Editing an antibody Fv against a non-heme iron oxygenase ferredoxin subunit

Target, the ferredoxin subunit of a non-heme iron oxygenase: MEPIAVAKVREIPPGHARVVVVAGRPVAVFNVDGTFYATDNTCLHRAGPIGEGFLEGDVITCPMHGWQYDVKSGQSFMNPAARLRTYRVLVEGDDVKIVP

Starting Fv, with the heavy chain (HC) and light chain (LC) each numbered sequentially: VH: QVQLQQSDAELVKPGASVKISCKASGYTFTKFRMHWVKQKPEQGLEWIGYISPKDGKTKYNEKFKGKATLTADKSSSTAYMQLNSLTSEDSAVYFCKMSALGYWGQGTTLTVSS VL: DIVMTQSQKFMSTSLGNRVSVTCKASQNVRKFLAWFQQKPGQSPKTLIYSASTRFSGVPDRFTGSGSGTDFTLTINNVQSEDLAEYFCQQLYRTPYTFGGGTKLEIK

Folding the sequences together gives this model.
């Protein structure tokens, strides 16, 4: 699948996350100290919007009920068996791109 | 159950240094930043900085650069804050805090006697 | 630095009433705002994060609202144990600055 441009680098400052749309689906994008990561945006607890949450280091806290995930692996801290799908992220010039 | 146990109150002389400890339990120590906060009765709460115990990376409030040094020991799940060149302005209660959103330690009172 | 202002230093109310504590940011902090409660002689406790999300164990009579620069903590049906000082803190950009606090008195 070809990478899809979803945001400008400046729109997601370090330590922040943003919800974007990739092939019709919501994806959360995270800027962890200048490196970008991405996961499904749907929290595995009660479908809260992950990318609207609080990012601290490589931990995202869902804003609905506070489930926490490692943004690099998608691993839930609340349920070791639960894992968000992750996506490959490319930065080309000023564009953040996601491989579907 | 998350617990942050801080070291006991300190009474020190001006010019000395002190190292306050914060022992964490009930969560994966290396996965969350440890924040430090200063509280003075008339000046409220001030954020000092944080440390990422995984790799030792820190971020400081510029006001506390040179005053505070944050470290962490992964093997003992303990974070430390060293305060240098103490003056009466450093007399305060100091808190450690698990994550920006998480639990607070019980506080360590520092008294710098003149 | 982003300055957080709690214009009400003291508030007084009666049991069962509704009170609102306000917090203003000098810059847009989006929804990255937390509220803390500190009872006399105790460490602060987290009440609200992300402007409106209650921390674990916090009664639903505590609600947070707002975004951008203007934020409100609302305490419905005030109870005697709500006697405390309430602080906001922005978590958008370091240094993570606090408001000056609002002391809530009962009666």
């Amino acid at each position: 699948m070809e990478p899809i441009a979803v945001a400008k680098v400046r729109e997601i400052p370090p330590g922040h996350a943003r919800v974007v749309v990739v092939a019709g689906r919501p994806v959360a994008v995270f800027n962890v100290d200048g490196t970008f990561y991405a996961t499904d945006n749907t929290c595995l607890h009660r479908a809260g919007p992950i990318g609207e949450g609080f990012l601290e280091g490589d931990v995202i806290t869902c804003p609905m009920h506070g489930w926490q995930y490692d943004v690099k692996s998608g691993q839930s801290f609340m349920n070791p068996a639960a894992r968000l799908r992750t996506y490959r992220v490319l930065v080309e010039g000023d564009d953040v791109k996601i491989v579907p | 159950q998350v617990q942050l146990q801080q070291s006991d109150a300190e009474l020190v002389k001006p010019g000395a240094s002190v190292k306050i400890s914060c022992k964490a339990s009930g969560y994966t120590f290396t996965k969350f930043r440890m924040h430090w906060v200063k509280q003075k009765p008339e000046q409220g709460l001030e954020w000092i900085g944080y440390i990422s115990p995984k790799d030792g990376k820190t971020k400081y409030n510029e006001k506390f650069k040179g005053k505070a040094t944050l470290t962490a020991d992964k093997s003992s799940s303990t974070a430390y804050m060293q305060l240098n060149s103490l003056t009466s302005e450093d007399s305060a209660v100091y808190f450690c805090k698990m994550s920006a959103l998480g639990y607070w330690g019980q506080g360590t009172t520092l008294t710098v006697s003149s | 630095d982003i300055v957080m202002t709690q214009s009400q230093k003291f508030m007084s109310t009666s049991l069962g009433n509704r009170v609102s504590v306000t917090c203003k940011a000098s810059q847009n902090v989006r929804k990255f705002l937390a509220w803390f409660q500190q009872k006399p002689g105790q460490s602060p406790k987290t009440l609200i994060y992300s402007a409106s999300t209650r921390f674990s164990g916090v009664p639903d009579r505590f609600t947070g609202s707002g975004s951008g620069t203007d934020f409100t903590l609302t305490i419905n049906n005030v109870q005697s144990e709500d006697l405390a000082e309430y602080f906001c803190q922005q978590l958008y950009r370091t240094p993570y600055t606090f408001g000056g606090g609002t002391k809530l008195e009962i009666k």

Every structure and outcome here is a model's prediction, and none comes from an experiment.

1. Does HC F32Y, in CDR-H1, compromise binding relative to the starting design? Prediction: no, it is an improvement. The phenylalanine rests against target V59, Q68 and F77. Tyrosine gives up V59 but stays on Q68 and F77, and it adds a hydrogen bond to Q68, whose amide is a natural partner for a hydroxyl. That bond plausibly explains the gain, although the salt bridges also shift: HC K54 pairs with target D58, while HC K31 parts from target D70. This mutant becomes the reference, the best design so far, on which further edits are made.

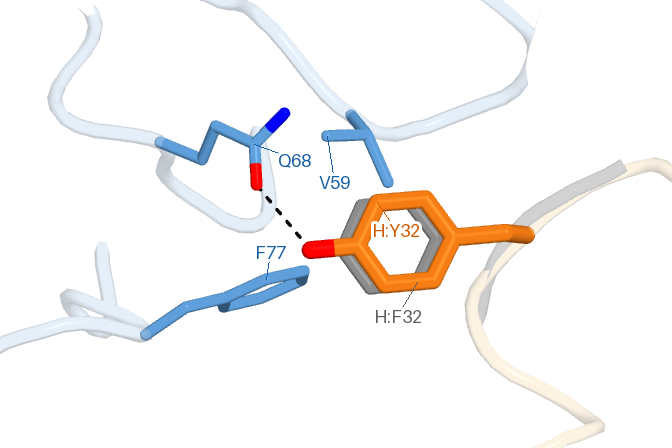
HC F32Y beside target V59, Q68 and F77, with the old side chain in gray, the new one in orange and target residues in blue. These views use one predicted model apiece and draw its polar contacts as dashes; the text follows the consensus of the predictions, so the two can differ.

2. Does HC L101I + LC F32Q favour binding or disfavour it? Prediction: it favours it. In CDR-H3, isoleucine covers target F54 and T61 just as leucine does, with its branch closer to the backbone. In CDR-L1, glutamine keeps the phenylalanine's contact with target F54 but lets go of H16. The contacts offer no clear reason for the gain, and neither edit can be credited alone. Both join the reference.

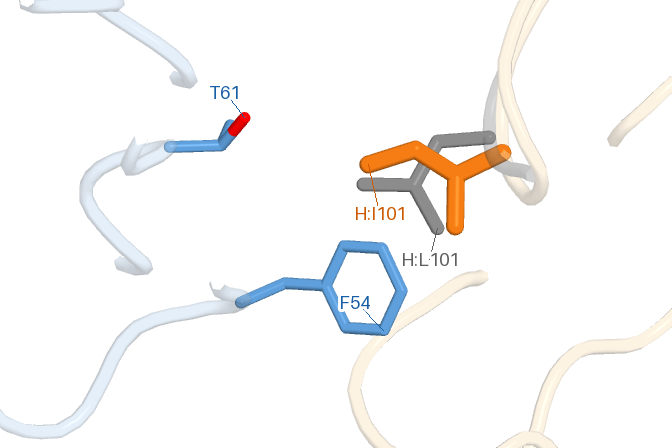
HC L101I with target F54 and T61.

3. Is HC Y32I + LC Q32V tolerated without loss of affinity? Prediction: no, a great deal is lost. HC I32 only grazes target Q68, forming no hydrogen bond and leaving F77. LC V32 merely brushes target H16 and F54. LC Y49 gains contact with F54, but HC I101 comes off target T61 and LC T53 loses its bond to the target P63 backbone. Both new side chains seem too short to reach their partners well, though their shares of the damage are unknown. The reference stands.

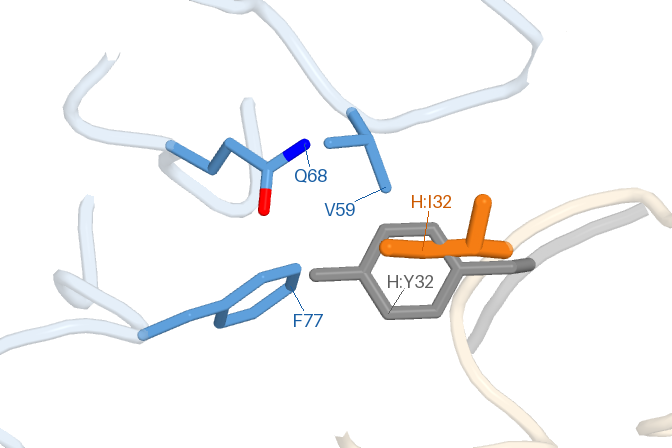
HC Y32I with target V59, Q68 and F77.

4. Should we expect HC I101W to leave binding intact, or change it? Prediction: change it, for the worse. Tryptophan lies against the same target residues as isoleucine, F54 and T61, so its extra bulk finds no new partner. Meanwhile, nearby HC S99 loses its hydrogen bond to target E56. The large indole may nudge CDR-H3 out of position, and the edit is dropped.

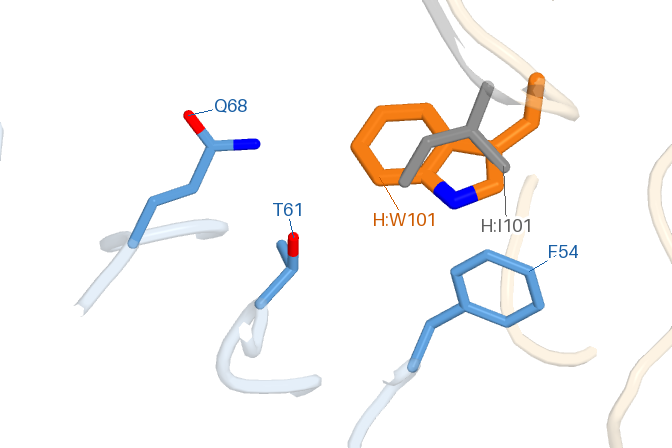
HC I101W with target F54, T61 and Q68.

5. Does the HC I101V mutant bind less or more tightly than the reference? Prediction: less tightly. Valine, one carbon smaller, still meets target F54 but no longer reaches T61. With tryptophan also faring worse, the position appears to suit a medium-sized hydrophobic side chain that fills the space without crowding it. Isoleucine stays.

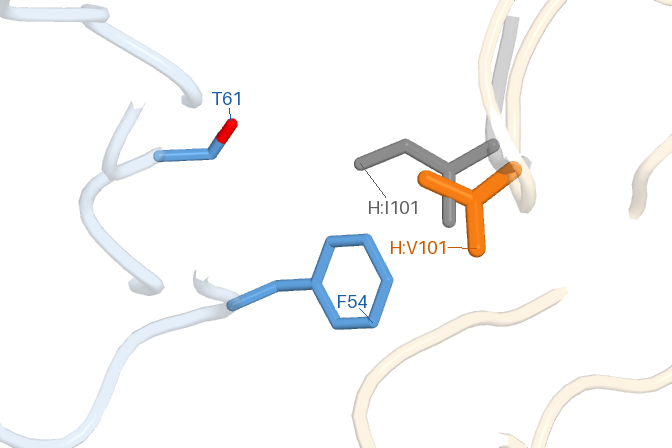
HC I101V with target F54 and T61.

6. Does HC S99N + HC A100N, both in CDR-H3, compromise binding relative to the reference? Prediction: yes, it does. HC S99 donates a hydrogen bond to target E56, whereas asparagine only skims E56 and Q68. HC N100 retains the alanine's contact with target F54 and its backbone bond to E56, and also leans on E56. Losing the serine's bond is a plausible cause, but the pair does not isolate it. Neither edit is kept.

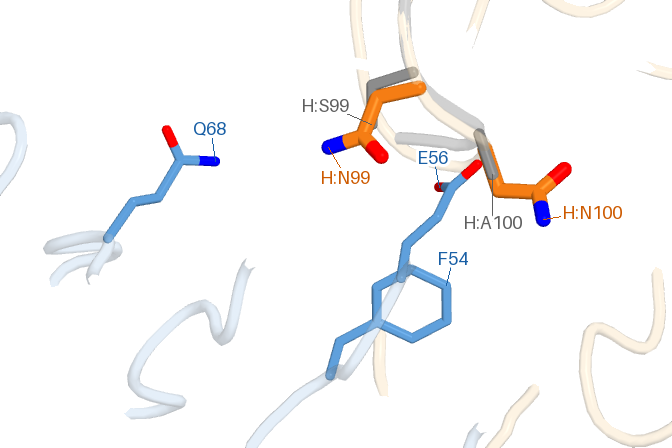
HC S99N + HC A100N with target F54, E56 and Q68.

7. Does LC Y49V favour binding or disfavour it? Prediction: it disfavours it. This tyrosine belongs to the framework, just before CDR-L2, yet its ring lies against target T61. Valine makes no lasting contact with the target, presumably because it cannot span the gap. A framework residue can thus be part of the binding surface, and the tyrosine remains.

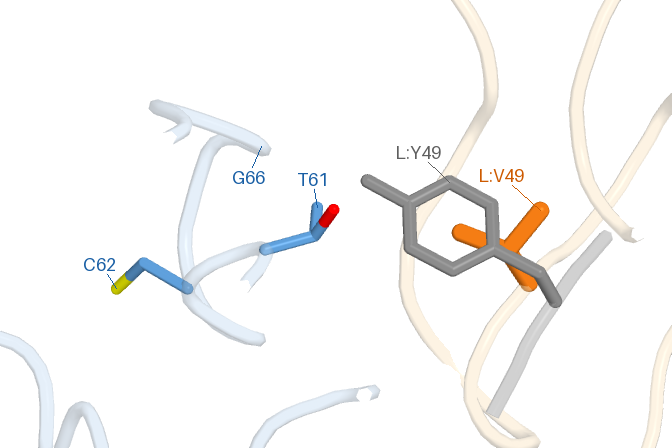
LC Y49V with target T61, C62 and G66.

8. Is LC Y92F, in CDR-L3, tolerated without loss of affinity? Prediction: yes, with affinity about unchanged. Either ring sits against target H16, so the tyrosine hydroxyl appears dispensable. The mutant also shows a backbone hydrogen bond to H16, but tyrosine makes that bond too in the starting design, so it is not special to phenylalanine. With no clear gain, the reference keeps tyrosine.

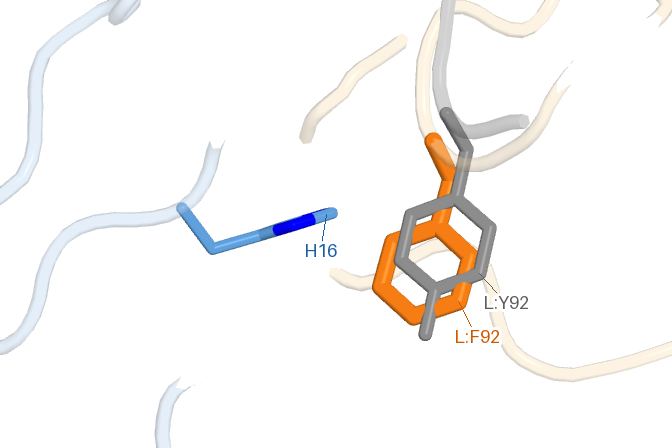
LC Y92F with target H16.

9. Should we expect HC Y32S to leave binding intact, or change it? Prediction: change it, for the worse. Serine has a hydroxyl, as tyrosine does, but holds it close to the backbone. The hydrogen bond to target Q68 goes, along with the packing against Q68 and F77, and no stable contact replaces them. Elsewhere, LC Y49 gains target F54 and HC I101 loses target T61. A polar group seems useful here only if it can reach Q68. The edit is discarded.

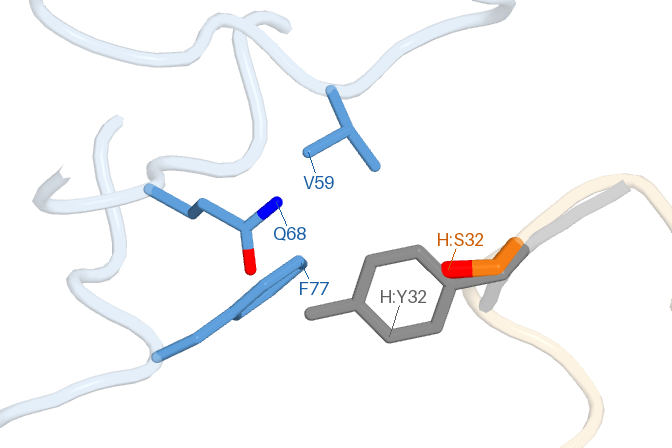
HC Y32S with target V59, Q68 and F77.

10. Does the HC Y32W + HC S99Y mutant bind less or more tightly than the reference? Prediction: far less tightly. HC W32 lies against target V59 and F77 but abandons Q68. HC Y99 presses on target F54, E56 and V59, and hydrogen-bonds to T61 and to the backbones of F54 and V59, yet the serine's bond to E56 is gone. HC H35 also settles against E56, and LC Y49 bonds to the target C62 backbone. These additions apparently cannot make up for the lost bonds to Q68 and E56, or perhaps for the strain of fitting such large rings. Both edits are dropped.

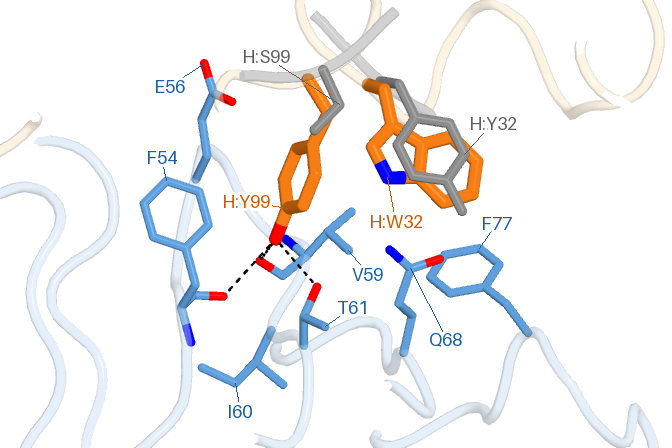
HC Y32W + HC S99Y with target F54, E56, V59, I60, T61, Q68 and F77.

11. Does LC Q32R compromise binding relative to the reference? Prediction: no, it roughly matches it. Arginine keeps the glutamine's contact with target F54 and extends to hydrogen-bond with the target L55 backbone. LC Y49 also picks up F54, while HC I101 slips off target T61. These changes may offset one another, and they show that losing this T61 contact need not be costly in itself. Glutamine is retained.

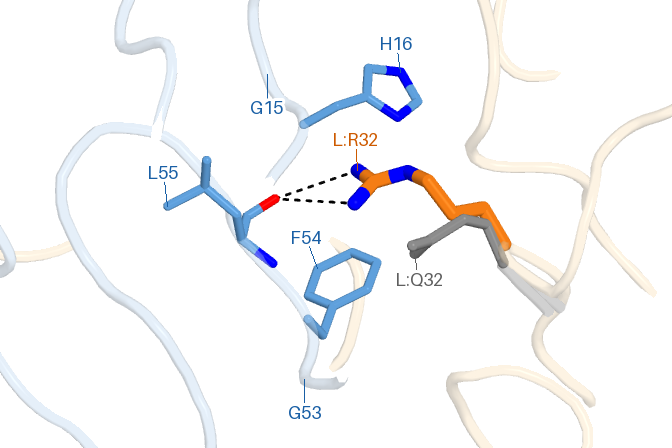
LC Q32R with target G15, H16, G53, F54 and L55.

12. Does HC K31Q + HC Y32R, both in CDR-H1, favour binding or disfavour it? Prediction: neither, it seems. HC Q31 rests on target F77 as the lysine does. HC R32 trades the tyrosine's packing on target Q68 and F77 for V59, but preserves a hydrogen bond to Q68. This suggests that a long hydrogen-bond donor can stand in for the ring, although one edit could be masking the other. The reference is unchanged.

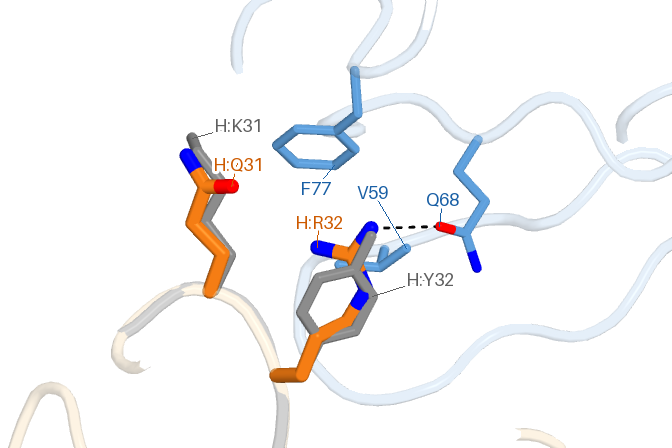
HC K31Q + HC Y32R with target V59, Q68 and F77.

13. Is HC K31R tolerated without loss of affinity? Prediction: yes, and affinity even improves. Lysine and arginine are both positively charged, and both lie against F77 in a target loop, so the contacts alone do not explain the gain. One possibility is that the flat guanidinium group suits an aromatic ring better than lysine's compact amino group does. HC R31 enters the reference.

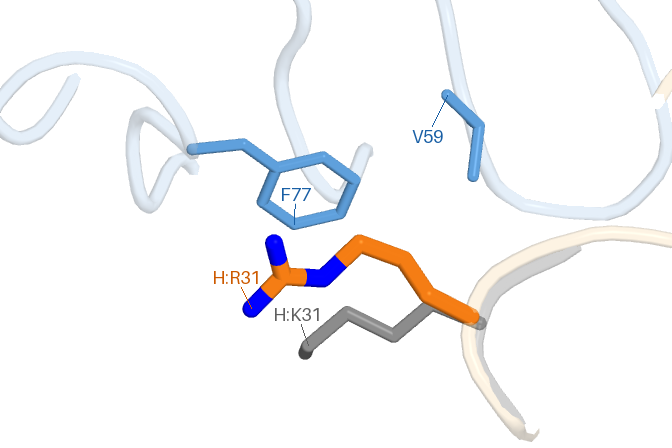
HC K31R with target V59 and F77.

14. Should we expect HC S99V to leave binding intact, or change it? Prediction: change it, for the worse. Valine touches target F54 and E56 but has no hydroxyl to offer the E56 carboxylate. Its neighbours rearrange: HC A100 and HC I101 both leave F54, and HC I101 also leaves target T61. HC Y32 gains target V59, and the HC A100 backbone bonds to target Q68. This single edit supports the inference from the asparagine and tyrosine mutants, that a small donor to E56 fits best. Serine stays.

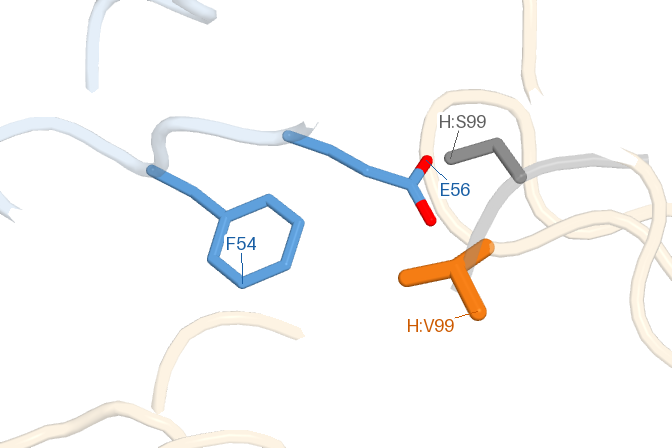
HC S99V with target F54 and E56.

15. Does the LC L91P mutant, edited in CDR-L3, bind less or more tightly than the reference? Prediction: about equally. Proline's nonpolar ring takes over the leucine's contact with target F54, which may be all this position needs. Around it, LC Q32 gains a hydrogen bond to the target G53 backbone, HC I101 loses target T61, and LC R30 comes close to the like-charged target R18. Nothing is gained overall, so leucine remains.

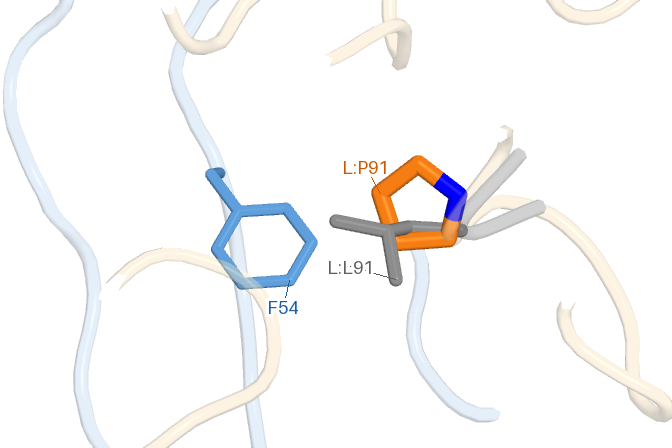
LC L91P with target F54.

16. Does LC Y92K compromise binding relative to the reference? Prediction: yes, it does. Lysine still lies along target H16, but the backbone hydrogen bond to H16, which tyrosine makes in the current reference, disappears. Since phenylalanine is tolerated, an aromatic ring probably sits against the histidine better than a flexible, charged chain does. The edit is not carried forward.

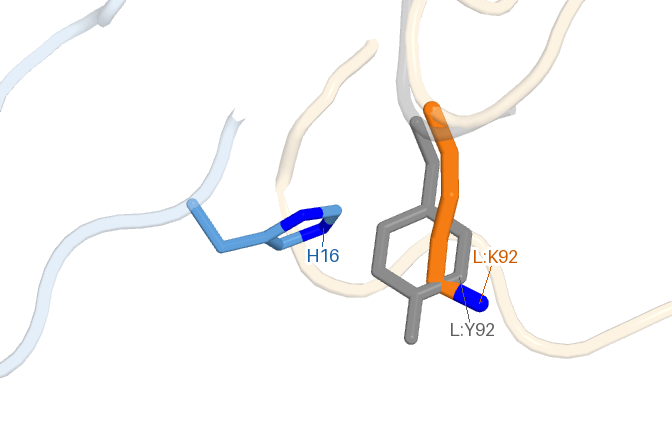
LC Y92K with target H16.

17. Does HC R31N favour binding or disfavour it? Prediction: it disfavours it. Asparagine still touches target F77, though it is shorter than arginine and uncharged, and may cover the ring less well. Across the interface, LC Q32 gains contact with target H16 while LC Y92 loses its backbone bond to H16. The contacts leave the cause uncertain, and arginine is kept.

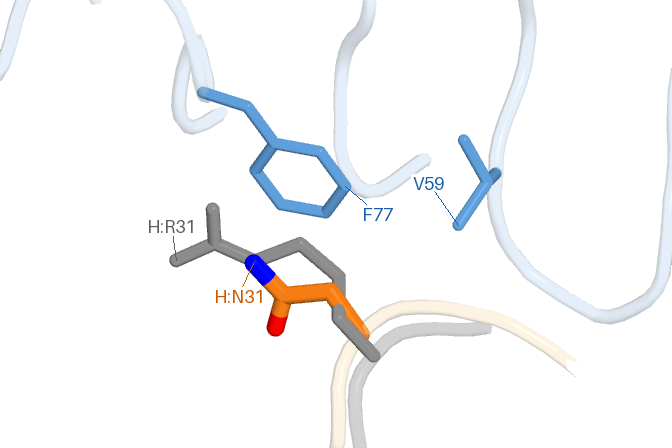
HC R31N with target V59 and F77.

18. Is LC T53S, in CDR-L2, tolerated without loss of affinity? Prediction: yes, with affinity much the same. Like threonine, serine nestles against target P63 and hydrogen-bonds to its backbone, so the methyl group seems to add little. Elsewhere, LC Y49 gains a bond to the target C62 backbone and LC Q32 leaves target F54. The reference keeps threonine.

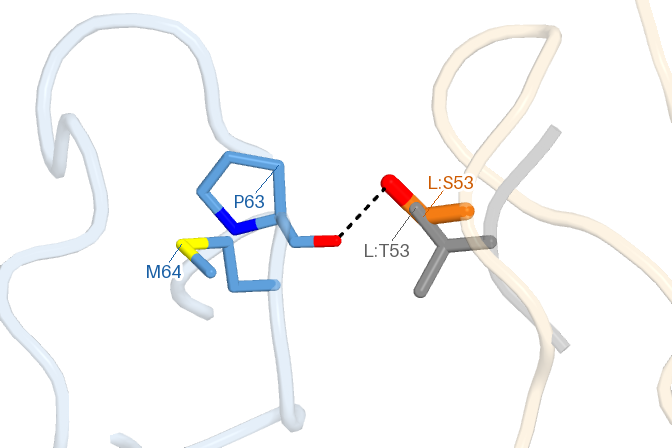
LC T53S with target P63 and M64.

The best design overall is mutant 13, which carries HC K31R + HC F32Y + HC L101I + LC F32Q. It is predicted to bind far better than the starting design, and its interface is modelled with confidence.

Final Fv: VH: QVQLQQSDAELVKPGASVKISCKASGYTFTRYRMHWVKQKPEQGLEWIGYISPKDGKTKYNEKFKGKATLTADKSSSTAYMQLNSLTSEDSAVYFCKMSAIGYWGQGTTLTVSS VL: DIVMTQSQKFMSTSLGNRVSVTCKASQNVRKQLAWFQQKPGQSPKTLIYSASTRFSGVPDRFTGSGSGTDFTLTINNVQSEDLAEYFCQQLYRTPYTFGGGTKLEIK

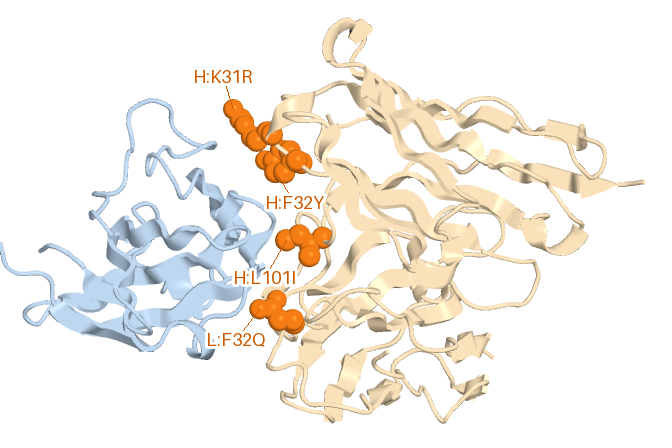
The final complex, with the target in pale blue, the binder in pale orange and the side chains that differ from the start as orange spheres.

The predictions favour a binder that covers the target's strand residues F54 and T61 while satisfying E56 and Q68 with hydrogen bonds. Target E56 is held by HC H35, HC S99 and the HC A100 backbone, with HC R33 alongside. HC 99 is best left as serine, since every larger replacement, alone or in a pair, loses the E56 bond and fares worse. Target Q68 calls for a far-reaching donor at HC 32, with tyrosine the best supported and arginine a possible substitute.

Over target F54 and T61, the favoured choice at HC 101 is isoleucine, and T61 is also served by tyrosine at LC 49. The other contacts to F54 appear more forgiving, accepting glutamine or arginine at LC 32 and leucine or proline at LC 91. Around the edges, the predictions favour arginine at HC 31 against target F77, an aromatic ring at LC 92 against target H16, and a small hydroxyl side chain at LC 53 for target P63. HC K54 pairs with target D58 in the final model, but its contribution is untested.

The changes to avoid, by these predictions, are short side chains at HC 31, HC 32, HC 101 and LC 49, added bulk at HC 99 or HC 101, and lysine at LC 92. Extra contacts are unlikely to help if they come at the cost of the hydrogen bonds to target E56 and Q68.